# Side-chain replacements in an antibody Fv directed at a SPOR domain-containing protein

The target was a SPOR domain-containing protein from the Terrabacteria group, possibly represented here by a single domain. Its site spanned strands, adjoining loops and helical surface, and combined aromatic and charged side chains with a glycine-rich stretch.

Target sequence: MIETVDDTTWFVKRSADASPEAIIDRFGGGFRLRRFSLAESRRTQHGVFVSADAAETAWWRLRQKAR

Starting Fv: VH: EVQLVESGGGLVQPGGSLRLSCAASGFTISEYFMNWVRQAPGKGLEWVGEIYTVKGKITTHYAESVKGRFTISRDDSKNSLYLQMNSLKTEDTAVYYCARFVVVYDLLTGTRESDSPWGQGTTVTVSS VL: DIVMTQTPLSLSVTPGQPASISCKSSQSLDKGFGIILLNWVLQKPGQSPQRLIYEVSKRDSGVPDRFSGSGSGTDFTLKISRVEAEDVGVYYCMQMLNPYTFGQGTKLEIK

Backbone model:
Amino acid sequence: MIETVDDTTWFVKRSADASPEAIIDRFGGGFRLRRFSLAESRRTQHGVFVSADAAETAWWRLRQKAR
Amino acid sequence: EVQLVESGGGLVQPGGSLRLSCAASGFTISEYFMNWVRQAPGKGLEWVGEIYTVKGKITTHYAESVKGRFTISRDDSKNSLYLQMNSLKTEDTAVYYCARFVVVYDLLTGTRESDSPWGQGTTVTVSS
Amino acid sequence: DIVMTQTPLSLSVTPGQPASISCKSSQSLDKGFGIILLNWVLQKPGQSPQRLIYEVSKRDSGVPDRFSGSGSGTDFTLKISRVEAEDVGVYYCMQMLNPYTFGQGTKLEIK
């Protein structure tokens, strides 16, 4: 699921009470996907997508492949 | 085929109002960032503002020079973008373009897409 | 706002000679993972703007290979190896971090 943080930032979470796994933010004309970490310098980048939904879908596919 | 067509330009007095339209075809306007960019006579390009939607929430941002006077909106049923201009000043005289700016770089697939379609522009003249 | 500064503001070039346009940003456009949102846009006389180069160095479809872009950080360059008459117009660099901003433009003329 996507949880709104502000006008330009969203969390990707398994459920409403779960910790964020990924963060999505505005990056030019797209939505940048990064793995979540409390330290911004540790947030690995995984691409820029046409929509927040596309970025979320990409996160769950990436997580599935990492298994 | 992606196409953007602006309309609604004209002559208006300082302090007046004008509404510009941009008809989009070949894509669904609500799925993308949409932008207004203007160009004063003999001058360079200036970004005016943007509109986009995430999970049904519409967000707009504006250049400081137009904030509080201009409002970007769209009508998804008409696939059209609008710029409402109020309290117009002579320095708002320009050709106004609508544009779709897209950036895609999928690191999982290696897919890259970036396009920058512009309309042909509509002229606004603010003069006494 | 990121200020984009172009030099020169005007060029007059003999056909067949090279041209070079500089664009400097007030802060780095390198925001990680090798994607830099710097475009070059050409506006030919009487036409609307059209993109030539995206992501610093990538040519749009139909753009001749005599156009090349380079740069990183704050310093970017557009080069035309051999200027042709059809290349006349105003060249803008554009950064696509929010808010989007353009350089002042460089007018290219044939002498």

All structures and outcomes were computed rather than measured, and real binding may differ. Residues are numbered sequentially along each chain, not by an antibody convention, and those of the binder are marked heavy or light.

In the starting model, CDR-H2 lay against target D7, W10 and R26, while CDR-H3 ran alongside target H46 to V50. CDR-L1 covered target F27, and CDR-L3 reached target R26, G28 and G29. Each design was made from the current lead, initially this Fv, and compared with it.

## 1. Heavy V54L

Predicted affinity for the target decreased following heavy V54L, and the starting Fv remained the lead. In CDR-H2, valine had nestled against target W10, F31 and A52. Leucine kept the aromatic neighbours but lost A52, and the polar links from heavy Y52 and K57 to target D7 disappeared. The longer side chain, branching farther from the backbone, may have unsettled the loop.

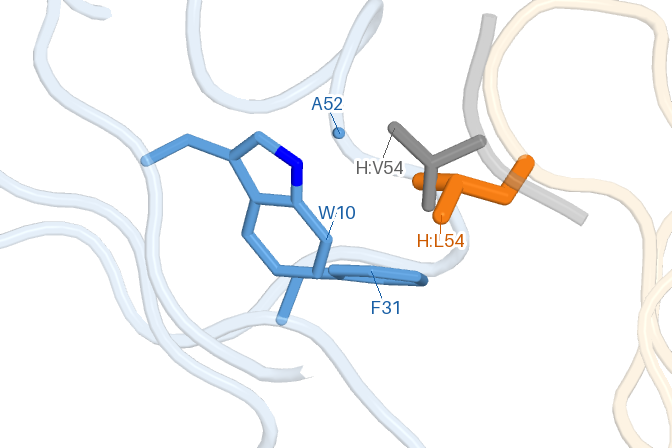
Heavy V54L, with the old side chain in gray, the new one in orange, and target W10, F31 and A52 in blue. The close-ups each come from a single predicted structure, whose polar contacts are dashed; the discussion ignores those that don't recur across predictions.

## 2. Light Y100L

Given light Y100L, the design was expected to bind about as well as the current lead, and it was not retained. The CDR-L3 tyrosine had hydrogen-bonded to the backbone of target G28 and G29, whereas leucine made no lasting contact. Those bonds were apparently dispensable, or were offset by gains such as a backbone hydrogen bond between heavy L107 and target H46.

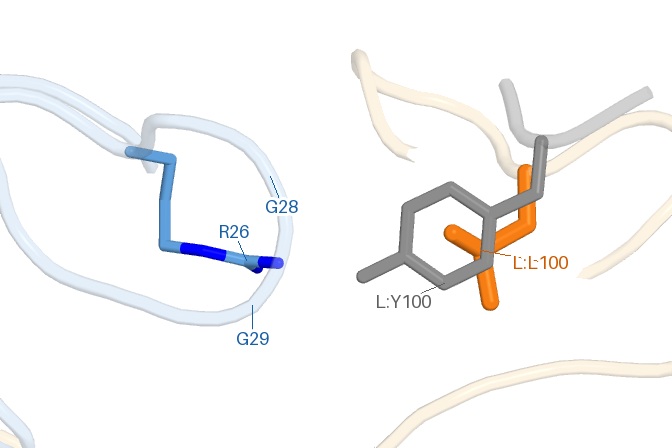
Light Y100L beside target R26, G28 and G29.

## 3. Heavy F33W

The heavy F33W form was predicted to grip the target about as tightly as the current lead, which stayed in place. Both rings at this CDR-H1 position rested against target R26, G29, G30 and F31. The larger indole found no new partner, and heavy Y52 lost its hydrogen bond to target R26, so extra aromatic surface seemed to offer nothing.

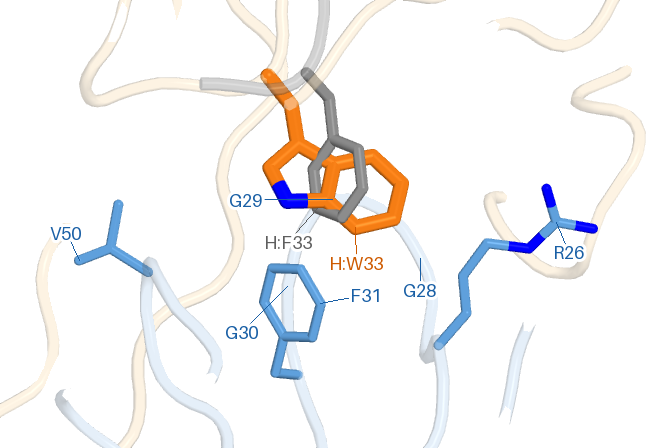
Heavy F33W with target R26, G28 to F31, and V50.

## 4. Light Y100N

With light Y100N included, the binder was predicted to outbind the current lead, and the replacement was carried forward. Asparagine gave up the tyrosine's bonds to target G28 and G29 and only grazed target R26. However, the backbone of light M96 now hydrogen-bonded to target R26 and G28, and light F33 reached target G47.

A small polar residue may have let CDR-L3 settle against the glycine-rich stretch, where the lack of side chains leaves the main chain accessible. This apparently outweighed losing the hydrogen bond from heavy Y52 to target R26 and the salt bridge from heavy K57 to target D7.

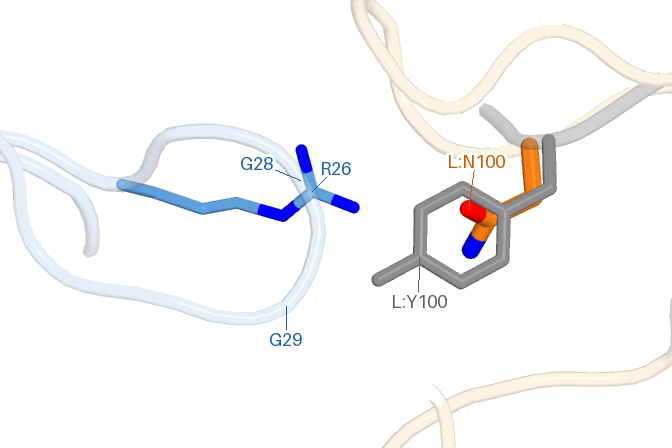
Light Y100N near target R26, G28 and G29.

## 5. Light L37F

Following light L37F, computed affinity fell below that of the current lead, and leucine was kept. In CDR-L1, leucine had touched target F27, while phenylalanine extended to target G28 and V48 as well. Heavy V103, meanwhile, lost its hold on target G29 and V48. The ring probably gained its contacts by crowding CDR-H3.

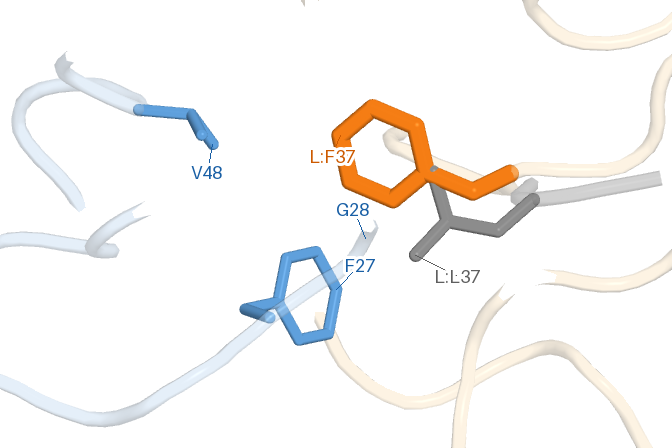
Light L37F with target F27, G28 and V48.

## 6. Light F33N

Given light F33N, the design was expected to fall short of the current lead in binding, and it was set aside. The CDR-L1 phenylalanine had spread across target F27, Q45, G47 and V48. Asparagine retained F27 and Q45, hydrogen-bonding to the latter, but no longer reached G47 or V48. The backbones of light M96 and L97 also released target R26. The new polar bond seemed a poor exchange for the ring's broad coverage.

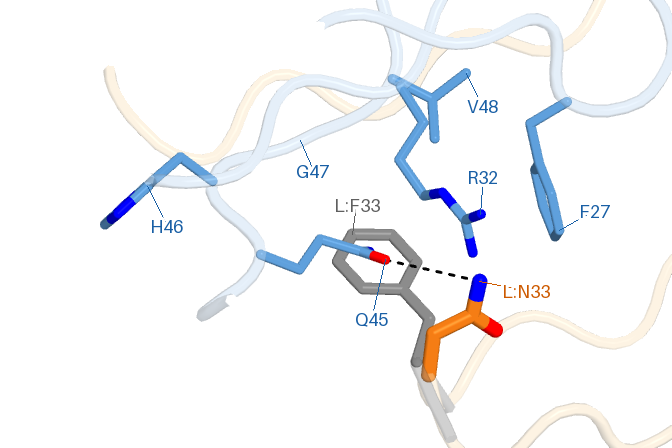
Light F33N among target F27, R32 and Q45 to V48.

## 7. Heavy F33L

The heavy F33L form gripped the target more tightly in the prediction and became the current lead. Phenylalanine had lain against target R26 and G29 to F31, whereas leucine merely brushed target R26, G29 and V50. Elsewhere, heavy V54 gained target I2, and the backbones of heavy K55 and L107 hydrogen-bonded to target D53 and H46, respectively.

Other contacts lapsed, including that of heavy V54 with target F31. A smaller side chain may have allowed the neighbouring loops to reseat, although the local contacts alone did not explain the gain.

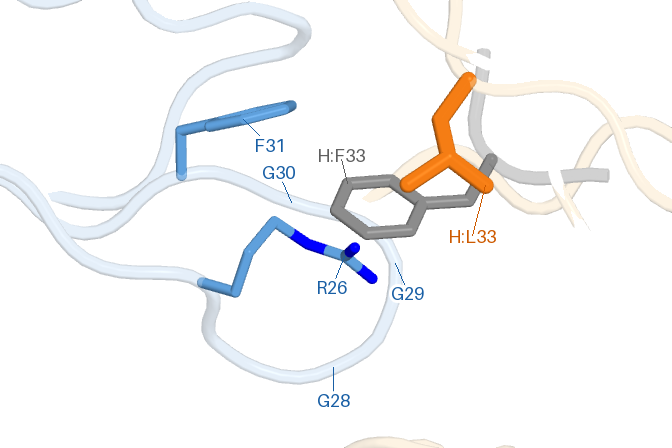
Heavy F33L alongside target R26 and G28 to F31.

## 8. Heavy V54I

With heavy V54I in place, modelled binding tracked the current lead closely, and valine was retained. Isoleucine met the same target residues, I2, W10 and A52, although light L97 lost contact with target F27. Valine and isoleucine both branch at the beta carbon, and this shared shape may explain why the extra carbon was tolerated.

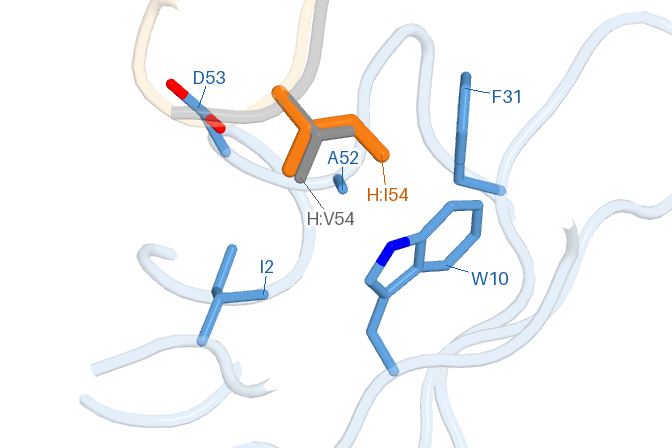
Heavy V54I with target I2, W10, F31, A52 and D53.

## 9. Heavy F101S

Relative to the current lead, predicted affinity decreased following heavy F101S, and the replacement was dropped. Both side chains at this CDR-H3 position only skimmed target G29, and heavy T59 and V103 even gained contacts with target D7 and G29, respectively. The interface therefore offered no explanation. The ring may instead have supported the loop from within the antibody.

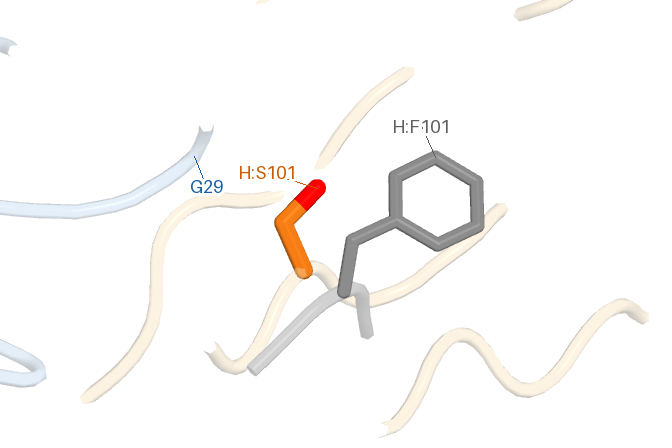
Heavy F101S near target G29.

## 10. Light L97D

Given light L97D, the design was expected roughly to equal the current lead in binding, and it was not adopted. The CDR-L3 leucine had leaned on target F27, while aspartate made only glancing contact with target G28. Light M96 gained packing against that glycine. Other light-chain residues also covered target F27, which may have made this leucine expendable.

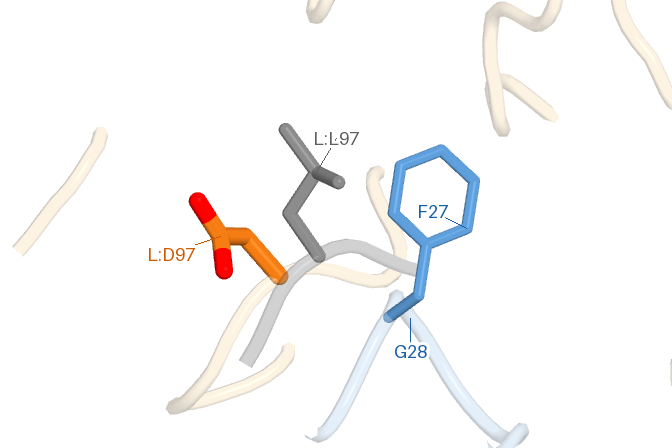
Light L97D beside target F27 and G28.

## 11. Heavy E50W

The heavy E50W form was predicted to hold the target less tightly than the current lead and was discarded. The CDR-H2 glutamate had formed a salt bridge with target R26. Tryptophan lay against the same arginine but could not balance its charge, and heavy V54 lost target I2. New packing by heavy L33 and light I35 apparently did not make up for the missing ion pair.

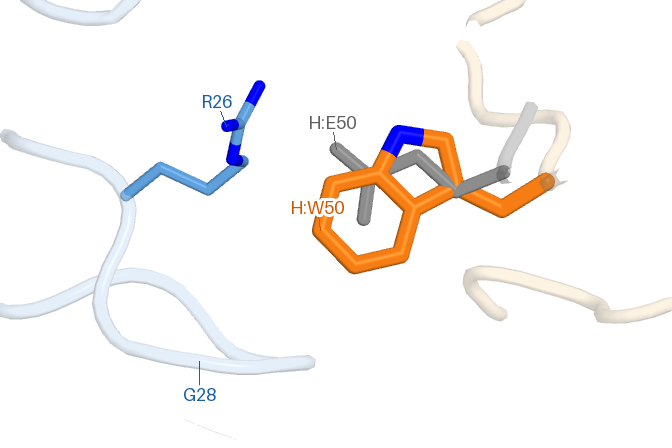
Heavy E50W with target R26 and G28.

## 12. Heavy Y52V

Carrying heavy Y52V, the binder was expected to underperform the current lead by a wide margin, and the lead stood. The CDR-H2 tyrosine had contacted target W10, R26 and F31 and hydrogen-bonded to the backbone of target D7. Valine reached only F31. Nearby, heavy V54 lost target I2 and heavy K55 lost target D53, suggesting that the ring both filled this part of the site and positioned the loop.

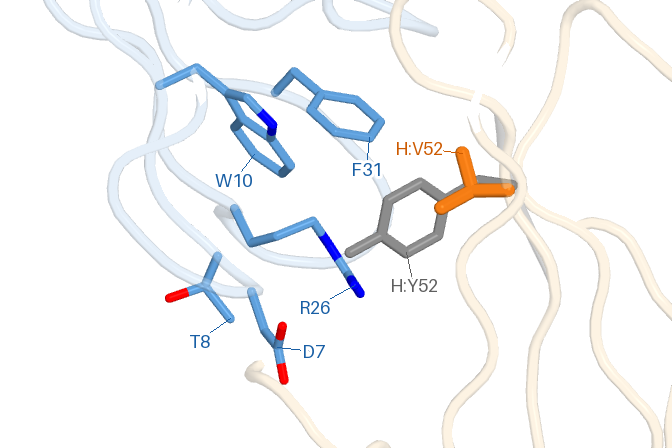
Heavy Y52V among target D7, T8, W10, R26 and F31.

## 13. Heavy V54L

Following heavy V54L, now made on a lead containing light Y100N + heavy F33L, predicted affinity decreased sharply, and valine again stayed. Leucine kept target W10 and A52 but lost I2, while heavy Y52 let go of target D7 and R26. A new salt bridge between heavy K55 and target D53 did not rescue the design. Since leucine fared worse in both backgrounds and its isomer isoleucine was tolerated, shape probably mattered more than volume.

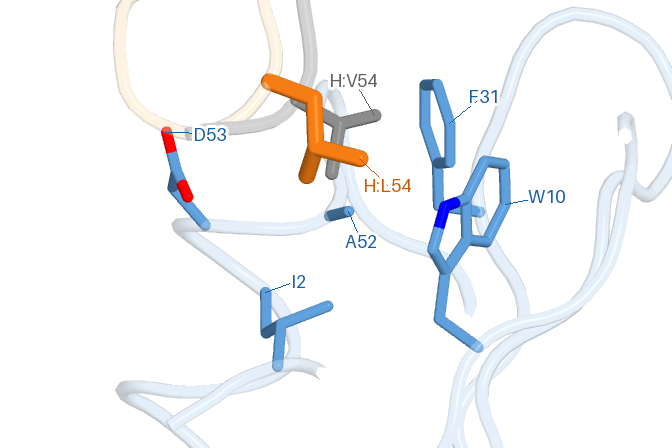
Heavy V54L with target I2, W10, F31, A52 and D53.

## 14. Light L37T

Given light L37T, binding was expected to be on a par with the current lead, which was unchanged. Threonine exchanged leucine's contact with target F27 for one with target G28, against which light M96 also settled. Taken with the phenylalanine result, this suggested that the position accepted a smaller, more polar residue more readily than added bulk.

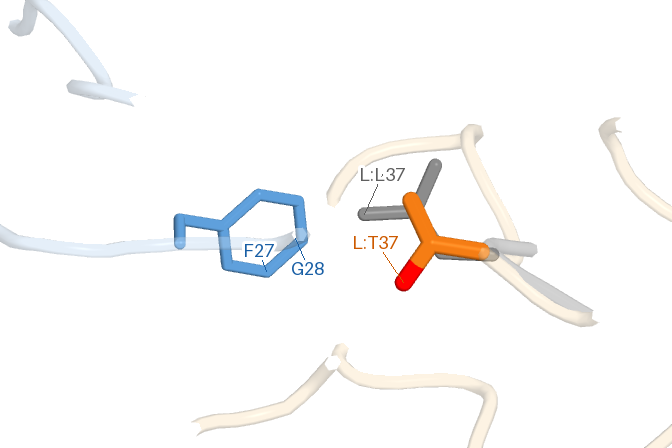
Light L37T next to target F27 and G28.

## 15. Heavy Y52F

The heavy Y52F form was modelled as gripping the target more tightly and became the current lead. Removing the hydroxyl eliminated the hydrogen bond to the backbone of target D7, but the ring stayed against target W10, R26 and F31. Heavy L33 gained contact with target F31, and heavy T59 with target D7.

Set beside the valine result, this pointed to the ring as the useful part of tyrosine. A hydroxyl must shed water to enter an interface, and its bond here may not have repaid that cost.

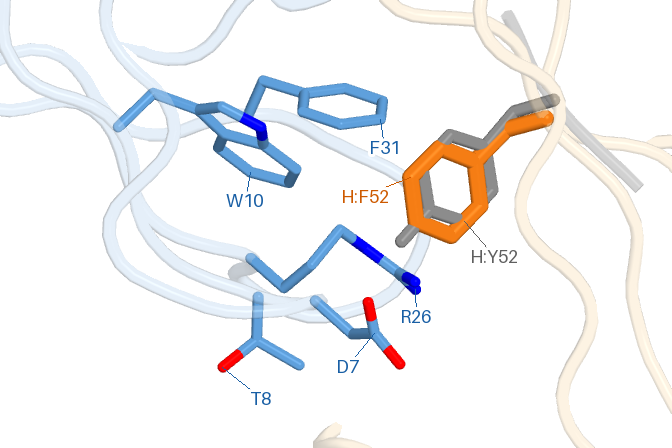
Heavy Y52F among target D7, T8, W10, R26 and F31.

## 16. Light N100Y

With the reversion light N100Y, predicted binding stayed close to that of the current lead, and asparagine was kept. Asparagine had no persistent target contact in this lead, whereas tyrosine touched target G28 and hydrogen-bonded to its backbone. The earlier advantage of asparagine was not reproduced, so it may have depended on surroundings that the heavy-chain replacements had since altered.

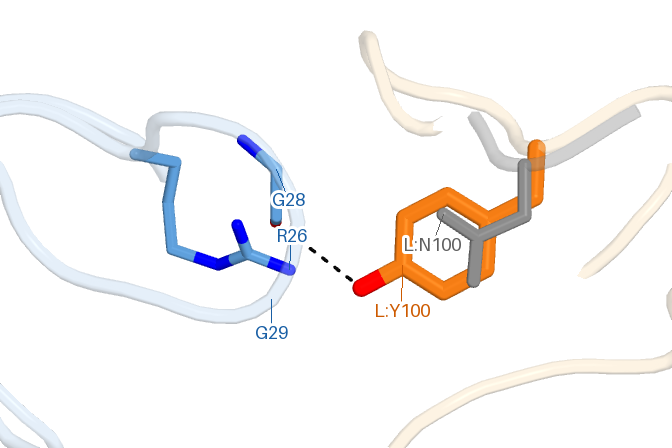
Light N100Y near target R26, G28 and G29.

## 17. Heavy I58V

Computed affinity was essentially maintained following heavy I58V, and the current lead was retained. Neither side chain at this CDR-H2 position engaged the target consistently, as suited a conservative change with little effect. A new backbone hydrogen bond between light M96 and target G29 brought no evident benefit.

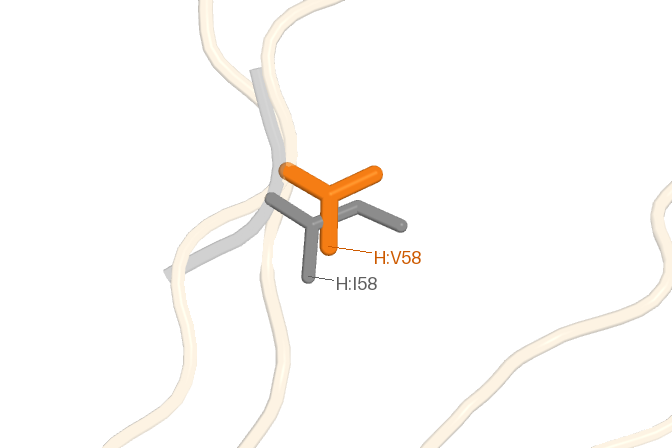
Heavy I58V, with no target residue close enough to be drawn.

## The final design and the preferences of the site

The best design overall was design 15, which combined heavy F33L + heavy Y52F + light Y100N. It was predicted to bind far better than the starting Fv, although its modelled interface carried only moderate confidence.

Final Fv: VH: EVQLVESGGGLVQPGGSLRLSCAASGFTISEYLMNWVRQAPGKGLEWVGEIFTVKGKITTHYAESVKGRFTISRDDSKNSLYLQMNSLKTEDTAVYYCARFVVVYDLLTGTRESDSPWGQGTTVTVSS VL: DIVMTQTPLSLSVTPGQPASISCKSSQSLDKGFGIILLNWVLQKPGQSPQRLIYEVSKRDSGVPDRFSGSGSGTDFTLKISRVEAEDVGVYYCMQMLNPNTFGQGTKLEIK

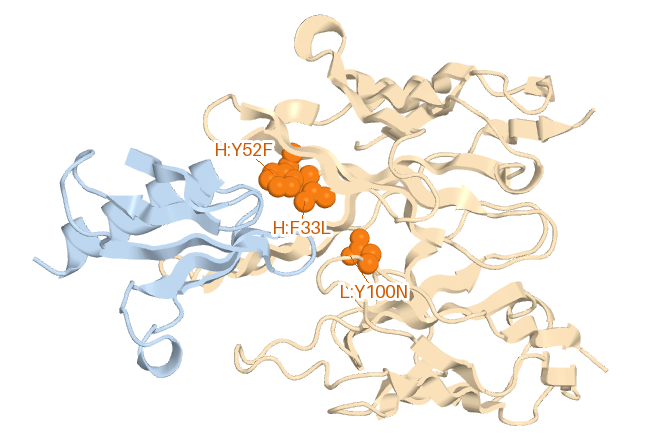
The final complex, with the target in pale blue, the binder in pale orange, and the side chains changed by heavy F33L + heavy Y52F + light Y100N as orange spheres.

The predictions favored a closely fitted CDR-H2. This meant an aromatic ring at heavy 52, preferably phenylalanine, against target W10, R26 and F31; a beta-branched hydrophobic residue at heavy 54 against target I2, W10 and A52; and glutamate at heavy 50 to pair with target R26. They also favored phenylalanine at light 33, spanning target F27, Q45, G47 and V48, and at heavy 101, despite its slight contact. Backbone hydrogen bonds from heavy Y105 to target V48 and from light M96 to target G28 added to the interface, though neither binder residue was varied.

Near the glycine-rich stretch, the predictions preferred leucine to an aromatic residue at heavy 33, while the benefit of asparagine at light 100 appeared to depend on context. Light 97 and heavy 58 tolerated the replacements tried. The changes to avoid were leucine at heavy 54, added bulk at light 37, tryptophan in place of the charge at heavy 50, and small side chains in place of the rings at heavy 52, heavy 101 and light 33.